Substitutions in a nanobody designed against RsfS

The target was the ribosomal silencing factor RsfS from a Flavobacteriales bacterium, a member of a protein family that hinders the joining of ribosomal subunits. The site comprised a largely hydrophobic face of strands, an adjoining loop, and a helix with the loop following it.

Target sequence: MKINKVLKTSEILSSIIIKGMQEVKAKEIVSLDLRNIEVSICDFFIVCHSTSNTHSSAIAESVIEETLLSFKEKPWQKEGLTNGDWILLDYGNVVVHIFQKEIRDYYKIEKLWGDANIEVIKETG

Starting nanobody: DVQLQASGGGSVQAGGSLRLSCVASQNLGSFAAMGWYRQVPGSQRERVALIMFGLTSYAGSVEGRFTISRDNAKNSIYLQMNNLKPEDSAVYYCRAYSGDSYWGQGTQVTVSS

Computed backbone of the complex, before any changes:
């Protein structure tokens, strides 16, 4: 991945990911801004949860479709699709986390980044 | 009861290499993330490297020199430390995270000029 990805690019990608999540009614969408955290994985974590494995897969598919259509980006790495408990889509500077609710409550990955700026995504009007 | 055992520290001259190991008492899949931290007496413990699934991240001061890796069959993570510098001297701790944090006891790394 080229190091020339700019902050504006990761913010735009995050917005497109969130749109994809909203299209299929992903629950409790949260954006964690990690840019000021030393030893972070990326610029943003976009986190949500689902009500079922089928819903988790639908969210992942919607996000991938939206990012491909709107930004010509596809994840270069996908994890957890077989299990469906925790799906990870790695876009480099933005990483998407789709959990089943119980698994989200167990791992609490938002809490690992205690200093991150957290934005709870409100419903779009 | 999660137990983490870190090992592999030692003394080395600047420019040398060391490989740290951290063995967990349970399957690594039970953790959301694992990582390596270091501490010099009198200072805060600082994050050095993190691994989550196949994703890795490093402190800027070690980027390109250190590599974190995972071996699920051995319930272990590793830190390969190349081109060591005196400022890398510290006690190194491994950490596992799954809502709570679990820490190893630490292993001393000393790099001399």
């Amino acid at each position: 991945m080229k190091i020339n990805k700019v902050l504006k690019t990761s913010e735009i990608l995050s917005s497109i990911i969130i749109k994809g999540m909203q299209e299929v009614k992903a629950k409790e969408i949260v954006s964690l801004d990690l840019r000021n955290i030393e030893v972070s994985i990326c610029d943003f974590f976009i986190v949500c949860h689902s009500t079922s494995n089928t819903h988790s897969s639908a969210i992942a598919e919607s996000v991938i479709e939206e990012t491909l259509l709107s930004f010509k980006e596809k994840p270069w790495q996908k994890e957890g699709l077989t299990n469906g408990d925790w799906i990870l889509l790695d876009y480099g500077n933005v990483v998407v986390h789709i959990f089943q609710k119980e698994i989200r409550d167990y791992y609490k990955i938002e809490k690992l980044w205690g200093d991150a700026n957290i934005e709870v995504i409100k419903e779009t009007g | 009861d999660v137990q983490l055992q870190a090992s592999g520290g030692g003394s080395v001259q600047a420019g040398g290499s060391l490989r740290l190991s951290c063995v967990a008492s349970q399957n690594l899949g039970s953790f959301a993330a694992m990582g390596w931290y270091r501490q010099v007496p009198g200072s805060q413990r600082e994050r050095v490297a993190l691994i989550m699934f196949g994703l890795t991240s490093y402190a800027g001061s070690v980027e390109g020199r250190f590599t974190i890796s995972r071996d699920n069959a051995k319930n272990s993570i590793y830190l390969q430390m190349n081109n060591l510098k005196p400022e890398d001297s510290a006690v190194y701790y491994c950490r596992a995270y799954s809502g709570d944090s679990y820490w190893g006891q630490g292993t001393q790394v000393t790099v001399s000029s």

All structures and effects were computed, and none was measured experimentally. Numbering runs sequentially along each chain, without an antibody scheme. Substituted residues belong to the nanobody and their contact partners to the target. Each mutant was compared with the parent, the best design up to that point.

The first mutant was Leu55Pro + Ala59Ser. In CDR2, Leu55 lay against target Ile41, Leu88, Asp90 and Val95, while Ala59 grazed Glu38 and Val39. The mutant ranked far lower and could not be placed reliably. Proline may have distorted the backbone while covering less of this mostly apolar patch.

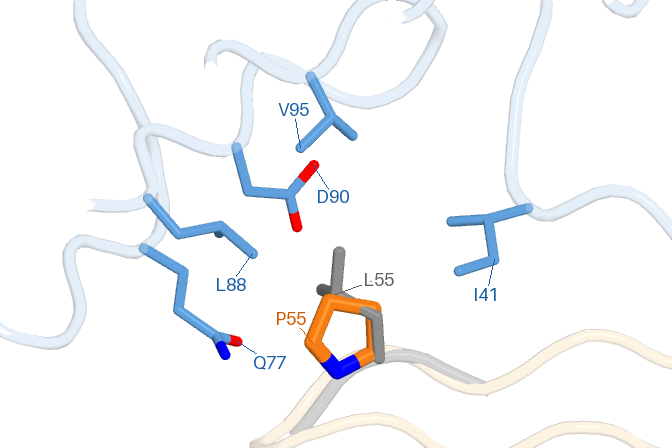
Leu55Pro overlaid on the parent's pose near target Ile41, Leu88 and Val95, with the old side chain gray, the new one orange and target residues blue. Each close-up shows one of several predicted models, with close polar atoms joined by dashes; the text counts only contacts that most of the models share.

Phe31Leu + Ala32Met + Phe53Ile altered both CDR1 and CDR2. Phe31 brushed target Tyr107, Ala32 sat against Trp86 and Tyr107, and Phe53 covered Glu79, Trp86 and Leu88. The predicted effect was strongly negative, and no dependable pose emerged. Methionine may have crowded the aromatic rings, or branched isoleucine may have fitted the strands poorly.

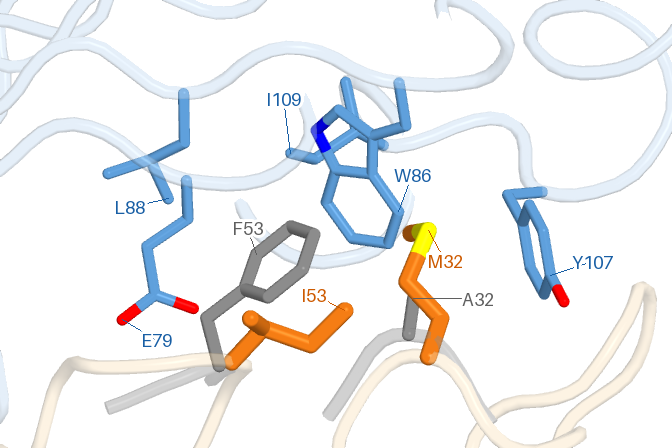
Ala32Met and Phe53Ile beside target Glu79, Trp86, Leu88 and Tyr107.

In Gly29Phe + Ser57Gly, the original glycine hydrogen-bonded through its backbone to target Tyr107, and the serine touched Val39 and Ile41 and bonded to the Ser40 backbone. This mutant was a poorer predicted binder. It adopted a different pose, with Phe29 against Tyr107 and Gly57 only skimming Ile41. The aromatic contact apparently did not repay the lost hydrogen bonds.

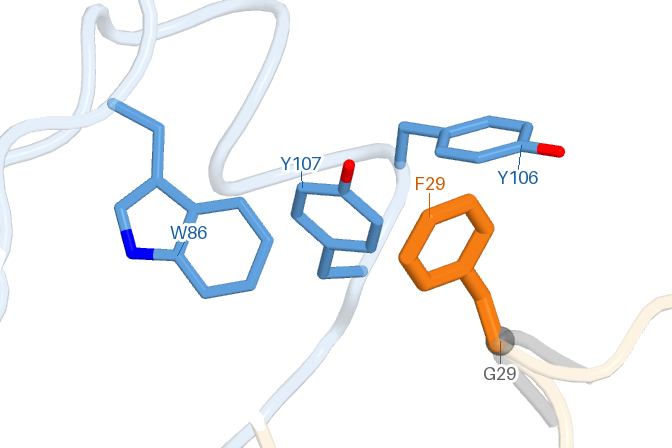
Gly29Phe near target Trp86, Tyr106 and Tyr107, with the parent overlaid on the new pose.

Met52Gln + Arg95Phe + Gly99Trp replaced a methionine lying among target Ile41, Phe45 and Trp86, an arginine at the fringe of Leu112, and a CDR3 glycine bonded backbone to backbone with Tyr107. The combination was predicted to be severely damaging, leaving the pose uncertain. Burying a polar amide among hydrophobic residues could have been costly, as could adding bulk where the backbones met.

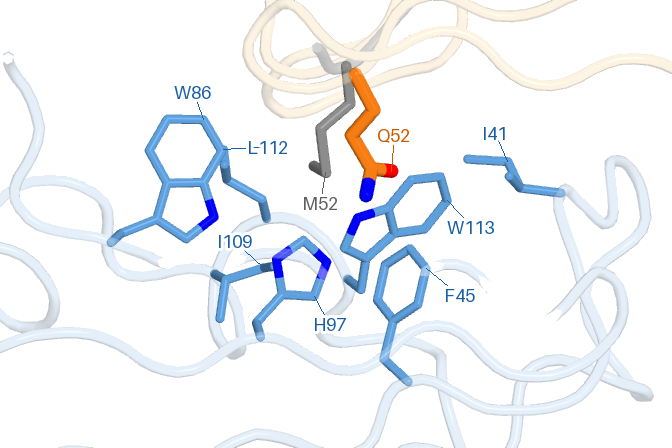
Met52Gln among target Ile41, Phe45, Trp86 and Trp113.

Leu55Met + Arg95Met + Ser98Ile changed the leucine on the Leu88 patch and two CDR3 residues with marginal contacts, Arg95 near target Leu112 and Ser98 near Tyr106 and Tyr107. By the model, it was less likely to bind. Ile98 met Tyr106 and nanobody Asp100 gained a salt bridge to Lys111, but Met55 retained only Ile41 and Val95. Loss of the CDR1 backbone bonds to Tyr106 and Tyr107 probably outweighed the gains.

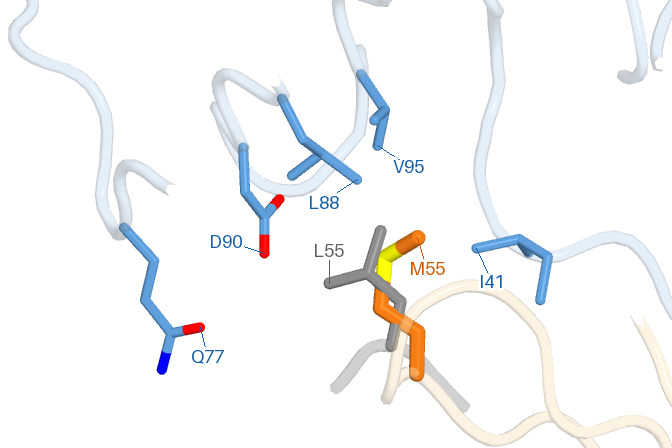
Leu55Met near target Ile41, Leu88, Asp90 and Val95.

Gly29Asn + Phe31Leu + Met52Ile replaced two CDR1 residues facing target Tyr107 and the methionine contacting Ile41, Phe45 and Trp86. It ranked lower. The pose shifted, adding contacts with Leu112 and Trp113, but neither Asn29 nor Leu31 engaged the target steadily, and Ile52 kept only Trp86. The shorter isoleucine perhaps lacked the necessary reach, and CDR1 also lost its hold on the tyrosines.

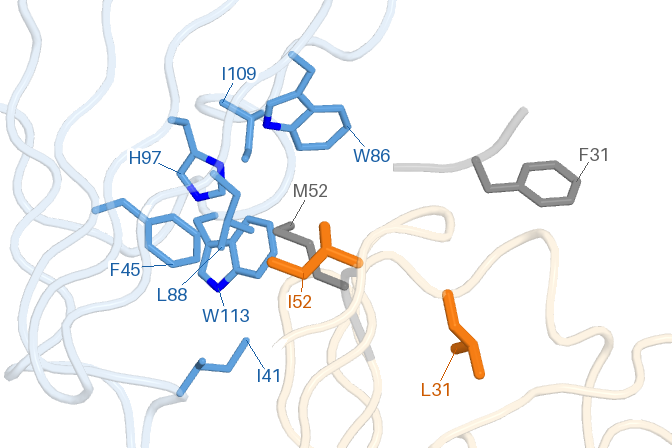
Met52Ile and Phe31Leu with target Ile41, Phe45, Trp86 and Trp113.

Gly29Leu + Leu50Thr + Tyr97Leu spanned all three CDRs. Gly29 bonded to target Tyr107, Leu50 rested on Ile41 and Trp113, and Tyr97 lay along Lys108 and Leu112, bonding to their backbones. The result was a much poorer predicted binder without a settled pose. Leucine cannot supply tyrosine's side-chain hydrogen bonds and threonine offers less apolar surface, so several contacts may have weakened together.

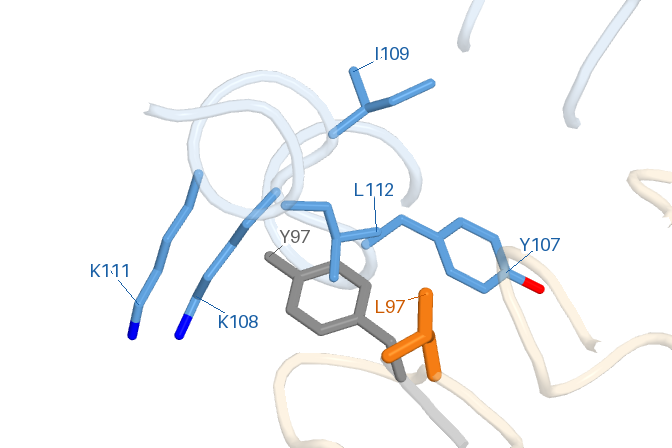
Tyr97Leu beside target Lys108, Lys111 and Leu112.

Leu55Phe + Tyr97Met exchanged the leucine over target Leu88 and Val95 and the tyrosine bonded to the Lys108 loop. The predicted effect was sharply negative, and the complex was again ill defined. Methionine also lacks a hydroxyl, consistent with a need for tyrosine here, although the rigid ring at 55 may have contributed.

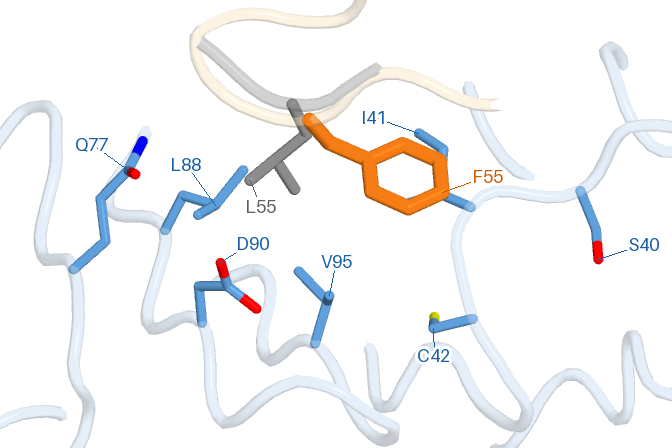
Leu55Phe overlaid on the parent's pose near target Ile41, Leu88 and Val95.

Leu55Tyr + Ser57Gly changed two CDR2 residues that shared target Ile41, the serine also bonding to Ser40. The pair was predicted to be damaging. Tyr55 kept Leu88, Asp90 and Val95 but left Ile41, which Gly57 scarcely reached. Nanobody Glu46 gained Val39 and Tyr97 bonded to Tyr107, yet the CDR1 backbone bonds disappeared. Loosening both edges of the interface probably explained the decline.

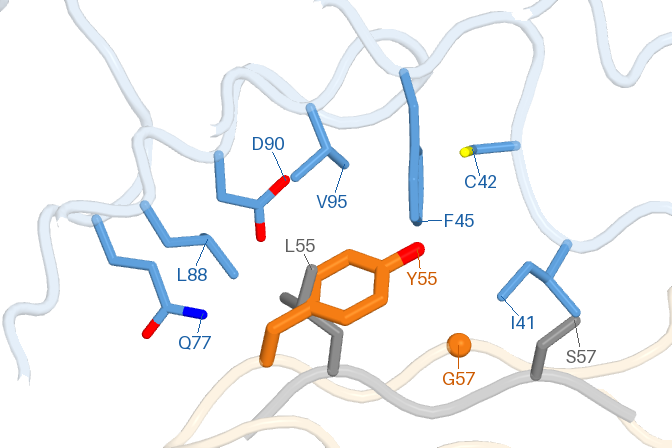
Leu55Tyr and Ser57Gly near target Ile41, Leu88, Asp90 and Val95.

In Phe53Leu + Ala59Ile, the original ring covered target Glu79, Trp86 and Leu88, whereas the alanine hardly met Glu38 and Val39. The model judged this mutant far less likely to bind and found no reliable placement. Like isoleucine earlier, branched leucine may have suited position 53 poorly, though neither was tested alone.

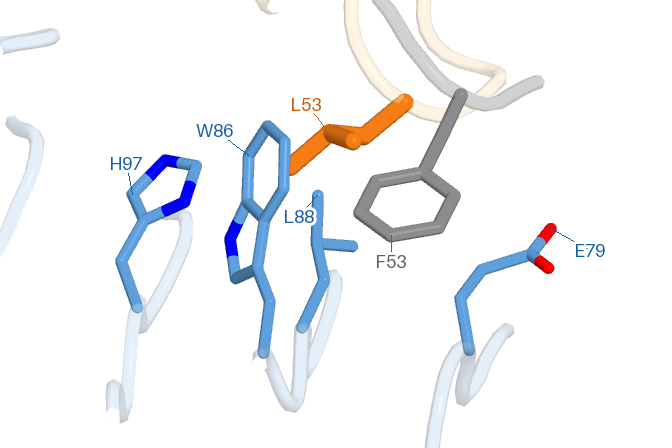
Phe53Leu overlaid on the parent's pose near target Glu79, Trp86 and Leu88.

Leu50Phe + Phe53Met + Gly54Ser lay entirely within CDR2. Leu50 contacted target Ile41 and Trp113, Phe53 covered Glu79, Trp86 and Leu88, and Gly54 made slight contact with Gln77 and Glu79. This mutant was a better predicted binder and became the parent. Phe50 and Met53 kept their predecessors' partners, while Ser54 hydrogen-bonded to Gln77 and Glu79, the latter also through its backbone. Nanobody Ala33 and Arg95 engaged Leu112, and Tyr97 reached Lys111. The serine's bonds were a plausible cause, perhaps helped by a flexible neighboring methionine.

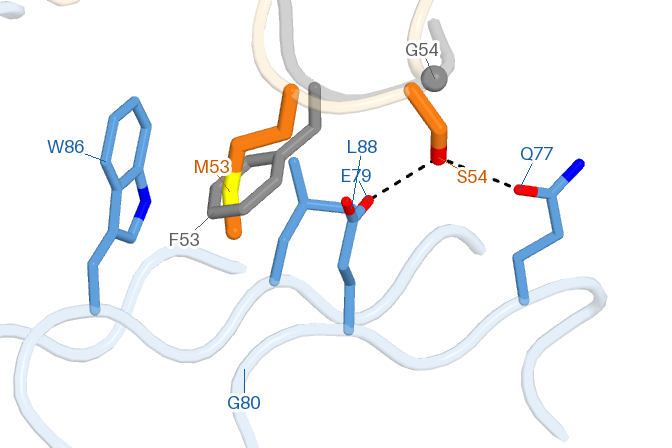
Phe53Met and Gly54Ser against target Gln77, Glu79, Trp86 and Leu88.

Ser30Val + Ser54Lys + Leu55Ile replaced the serines bonded to target Tyr106 and to Gln77 and Glu79, along with the leucine now touching Ile41 and Val95. It ranked much lower. Lys54 formed a salt bridge with Glu79 and Ile55 kept its partners, but the pose shifted. Val30 and Phe31 moved onto Trp86, while Gly29 and Ala32 lost their contacts. Charge pairing apparently could not offset the lost hydrogen bonds and displaced CDR1.

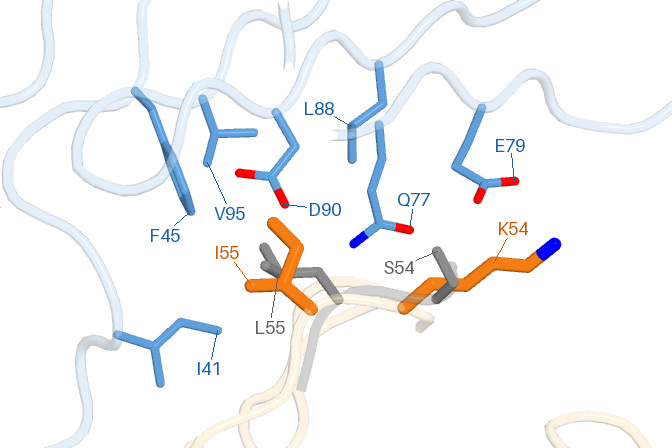
Leu55Ile and Ser54Lys near target Ile41, Gln77, Glu79 and Val95.

Met53Phe + Ser98Ala restored the original ring where methionine contacted target Glu79, Trp86 and Leu88, and trimmed a serine lightly touching Tyr106 and Tyr107. The predicted effect was markedly negative, with no trustworthy pose. Since the starting design accommodated Phe53, the ring may have conflicted with the newer Phe50 or Ser54, or the Ser98 hydroxyl mattered more than its contacts suggested.

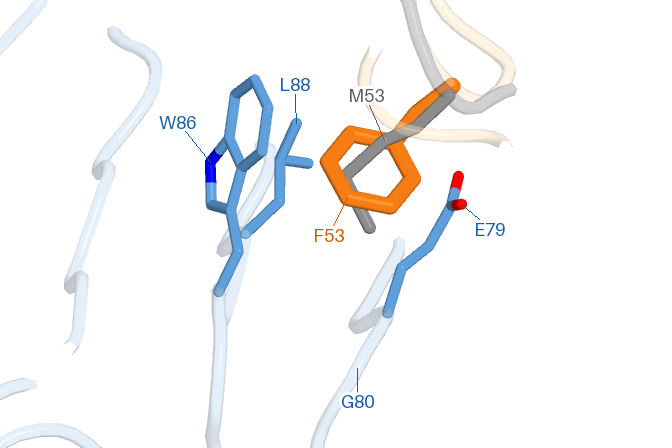
Met53Phe beside target Glu79, Trp86 and Leu88.

Ala32Ile + Phe50Asn + Ala59Tyr altered the alanine against target Trp86 and Tyr107, the ring on Ile41 and Trp113, and an alanine grazing Val39. The set was predicted to be highly damaging. Ile32 additionally reached Ile109 and Leu112, but Asn50 and Tyr59 only brushed Ile41. The pose shifted, breaking the Ser30 bond to Tyr106 and the Arg95 bond to Leu112. Polar asparagine probably left the hydrophobic patch poorly covered, and isoleucine may have wedged the surfaces apart.

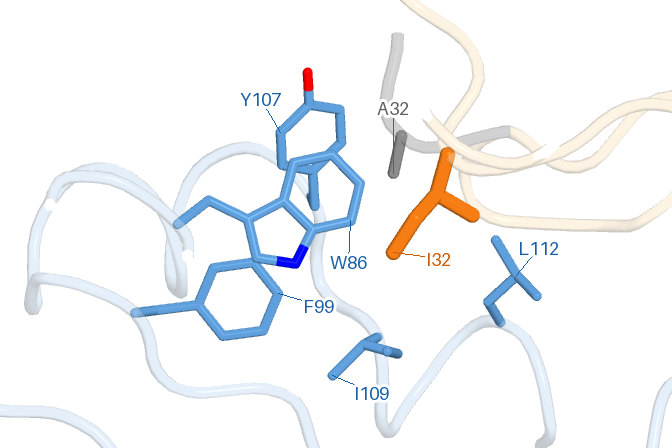
Ala32Ile among target Trp86, Tyr107, Ile109 and Leu112.

Phe50Leu + Ser101Asp returned leucine to the position facing target Ile41 and Trp113 and changed a CDR3 serine with no stable partner. The mutant was more likely to bind, by the model, and became the parent. Leu50 kept both contacts, Asp101 made no steady one, and nanobody Met52 regained Ile41. The smaller leucine may have made room for that methionine, although an indirect effect of aspartate could not be excluded.

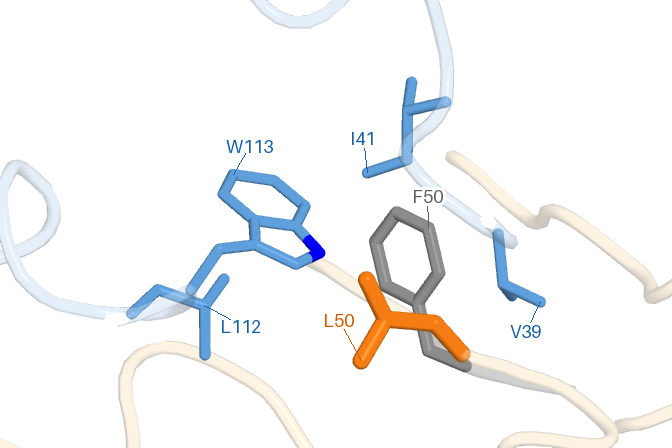
Phe50Leu near target Val39, Ile41, Leu112 and Trp113.

Phe31Trp + Ser54Ala + Arg95Tyr replaced a ring at the margin of target Tyr107, the serine bonded to Gln77 and Glu79, and the arginine bonded to the Leu112 backbone. This was a far poorer predicted binder whose pose remained unresolved. Removing the serine hydroxyl and arginine guanidinium probably cost hydrogen bonds, and tryptophan may have added crowding.

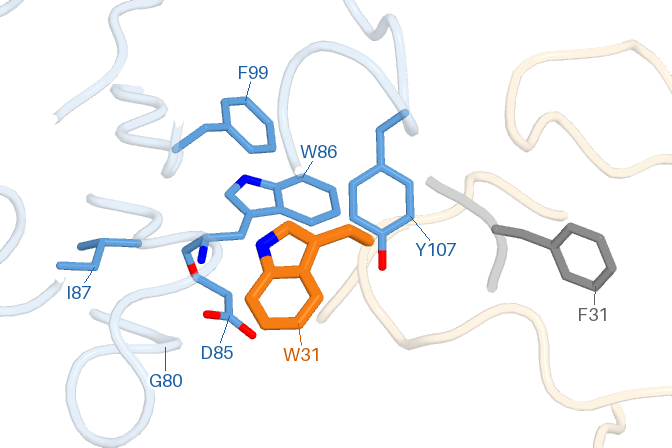
Phe31Trp overlaid on the parent's pose near target Trp86, Phe99 and Tyr107.

The best design overall was therefore the Phe50Leu + Ser101Asp mutant, which differed from the start by Phe53Met + Gly54Ser + Ser101Asp. It ranked far higher than the start, with a confidently predicted interface.

Final nanobody: DVQLQASGGGSVQAGGSLRLSCVASQNLGSFAAMGWYRQVPGSQRERVALIMMSLTSYAGSVEGRFTISRDNAKNSIYLQMNNLKPEDSAVYYCRAYSGDDYWGQGTQVTVSS

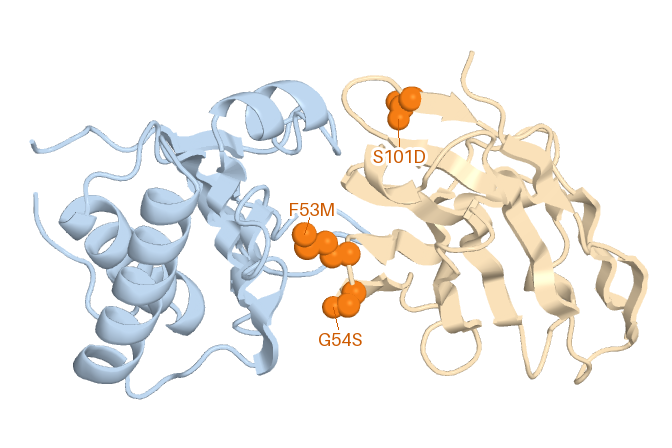
The final complex, with the target pale blue, the nanobody pale orange and side chains differing from the start as orange spheres.

Because substitutions always came in groups, individual preferences remained inferences. The predictions favored a hydrophobic CDR2 center, with nanobody Leu50 on target Ile41 and Trp113, Met52 reaching Ile41, Phe45 and Trp86, Met53 over Trp86 and Leu88, and Leu55 over Leu88 and Val95. At its edges they favored small hydrogen-bonding side chains, Ser54 for target Gln77 and Glu79 and Ser57 for the Ile41 loop. Nanobody Gly29, Ser30 and Gly99 held target Tyr106 and Tyr107 through backbone bonds, beside a compact Ala32, while Arg95 and Tyr97 bonded to the target backbone at Leu112 and Lys108. The predictions argued against polar residues at nanobody positions 50 and 52, branched aliphatic ones at 53, proline or rings at 55, added bulk at 29 and 32, and trading these hydrogen bonds for extra packing or a salt bridge.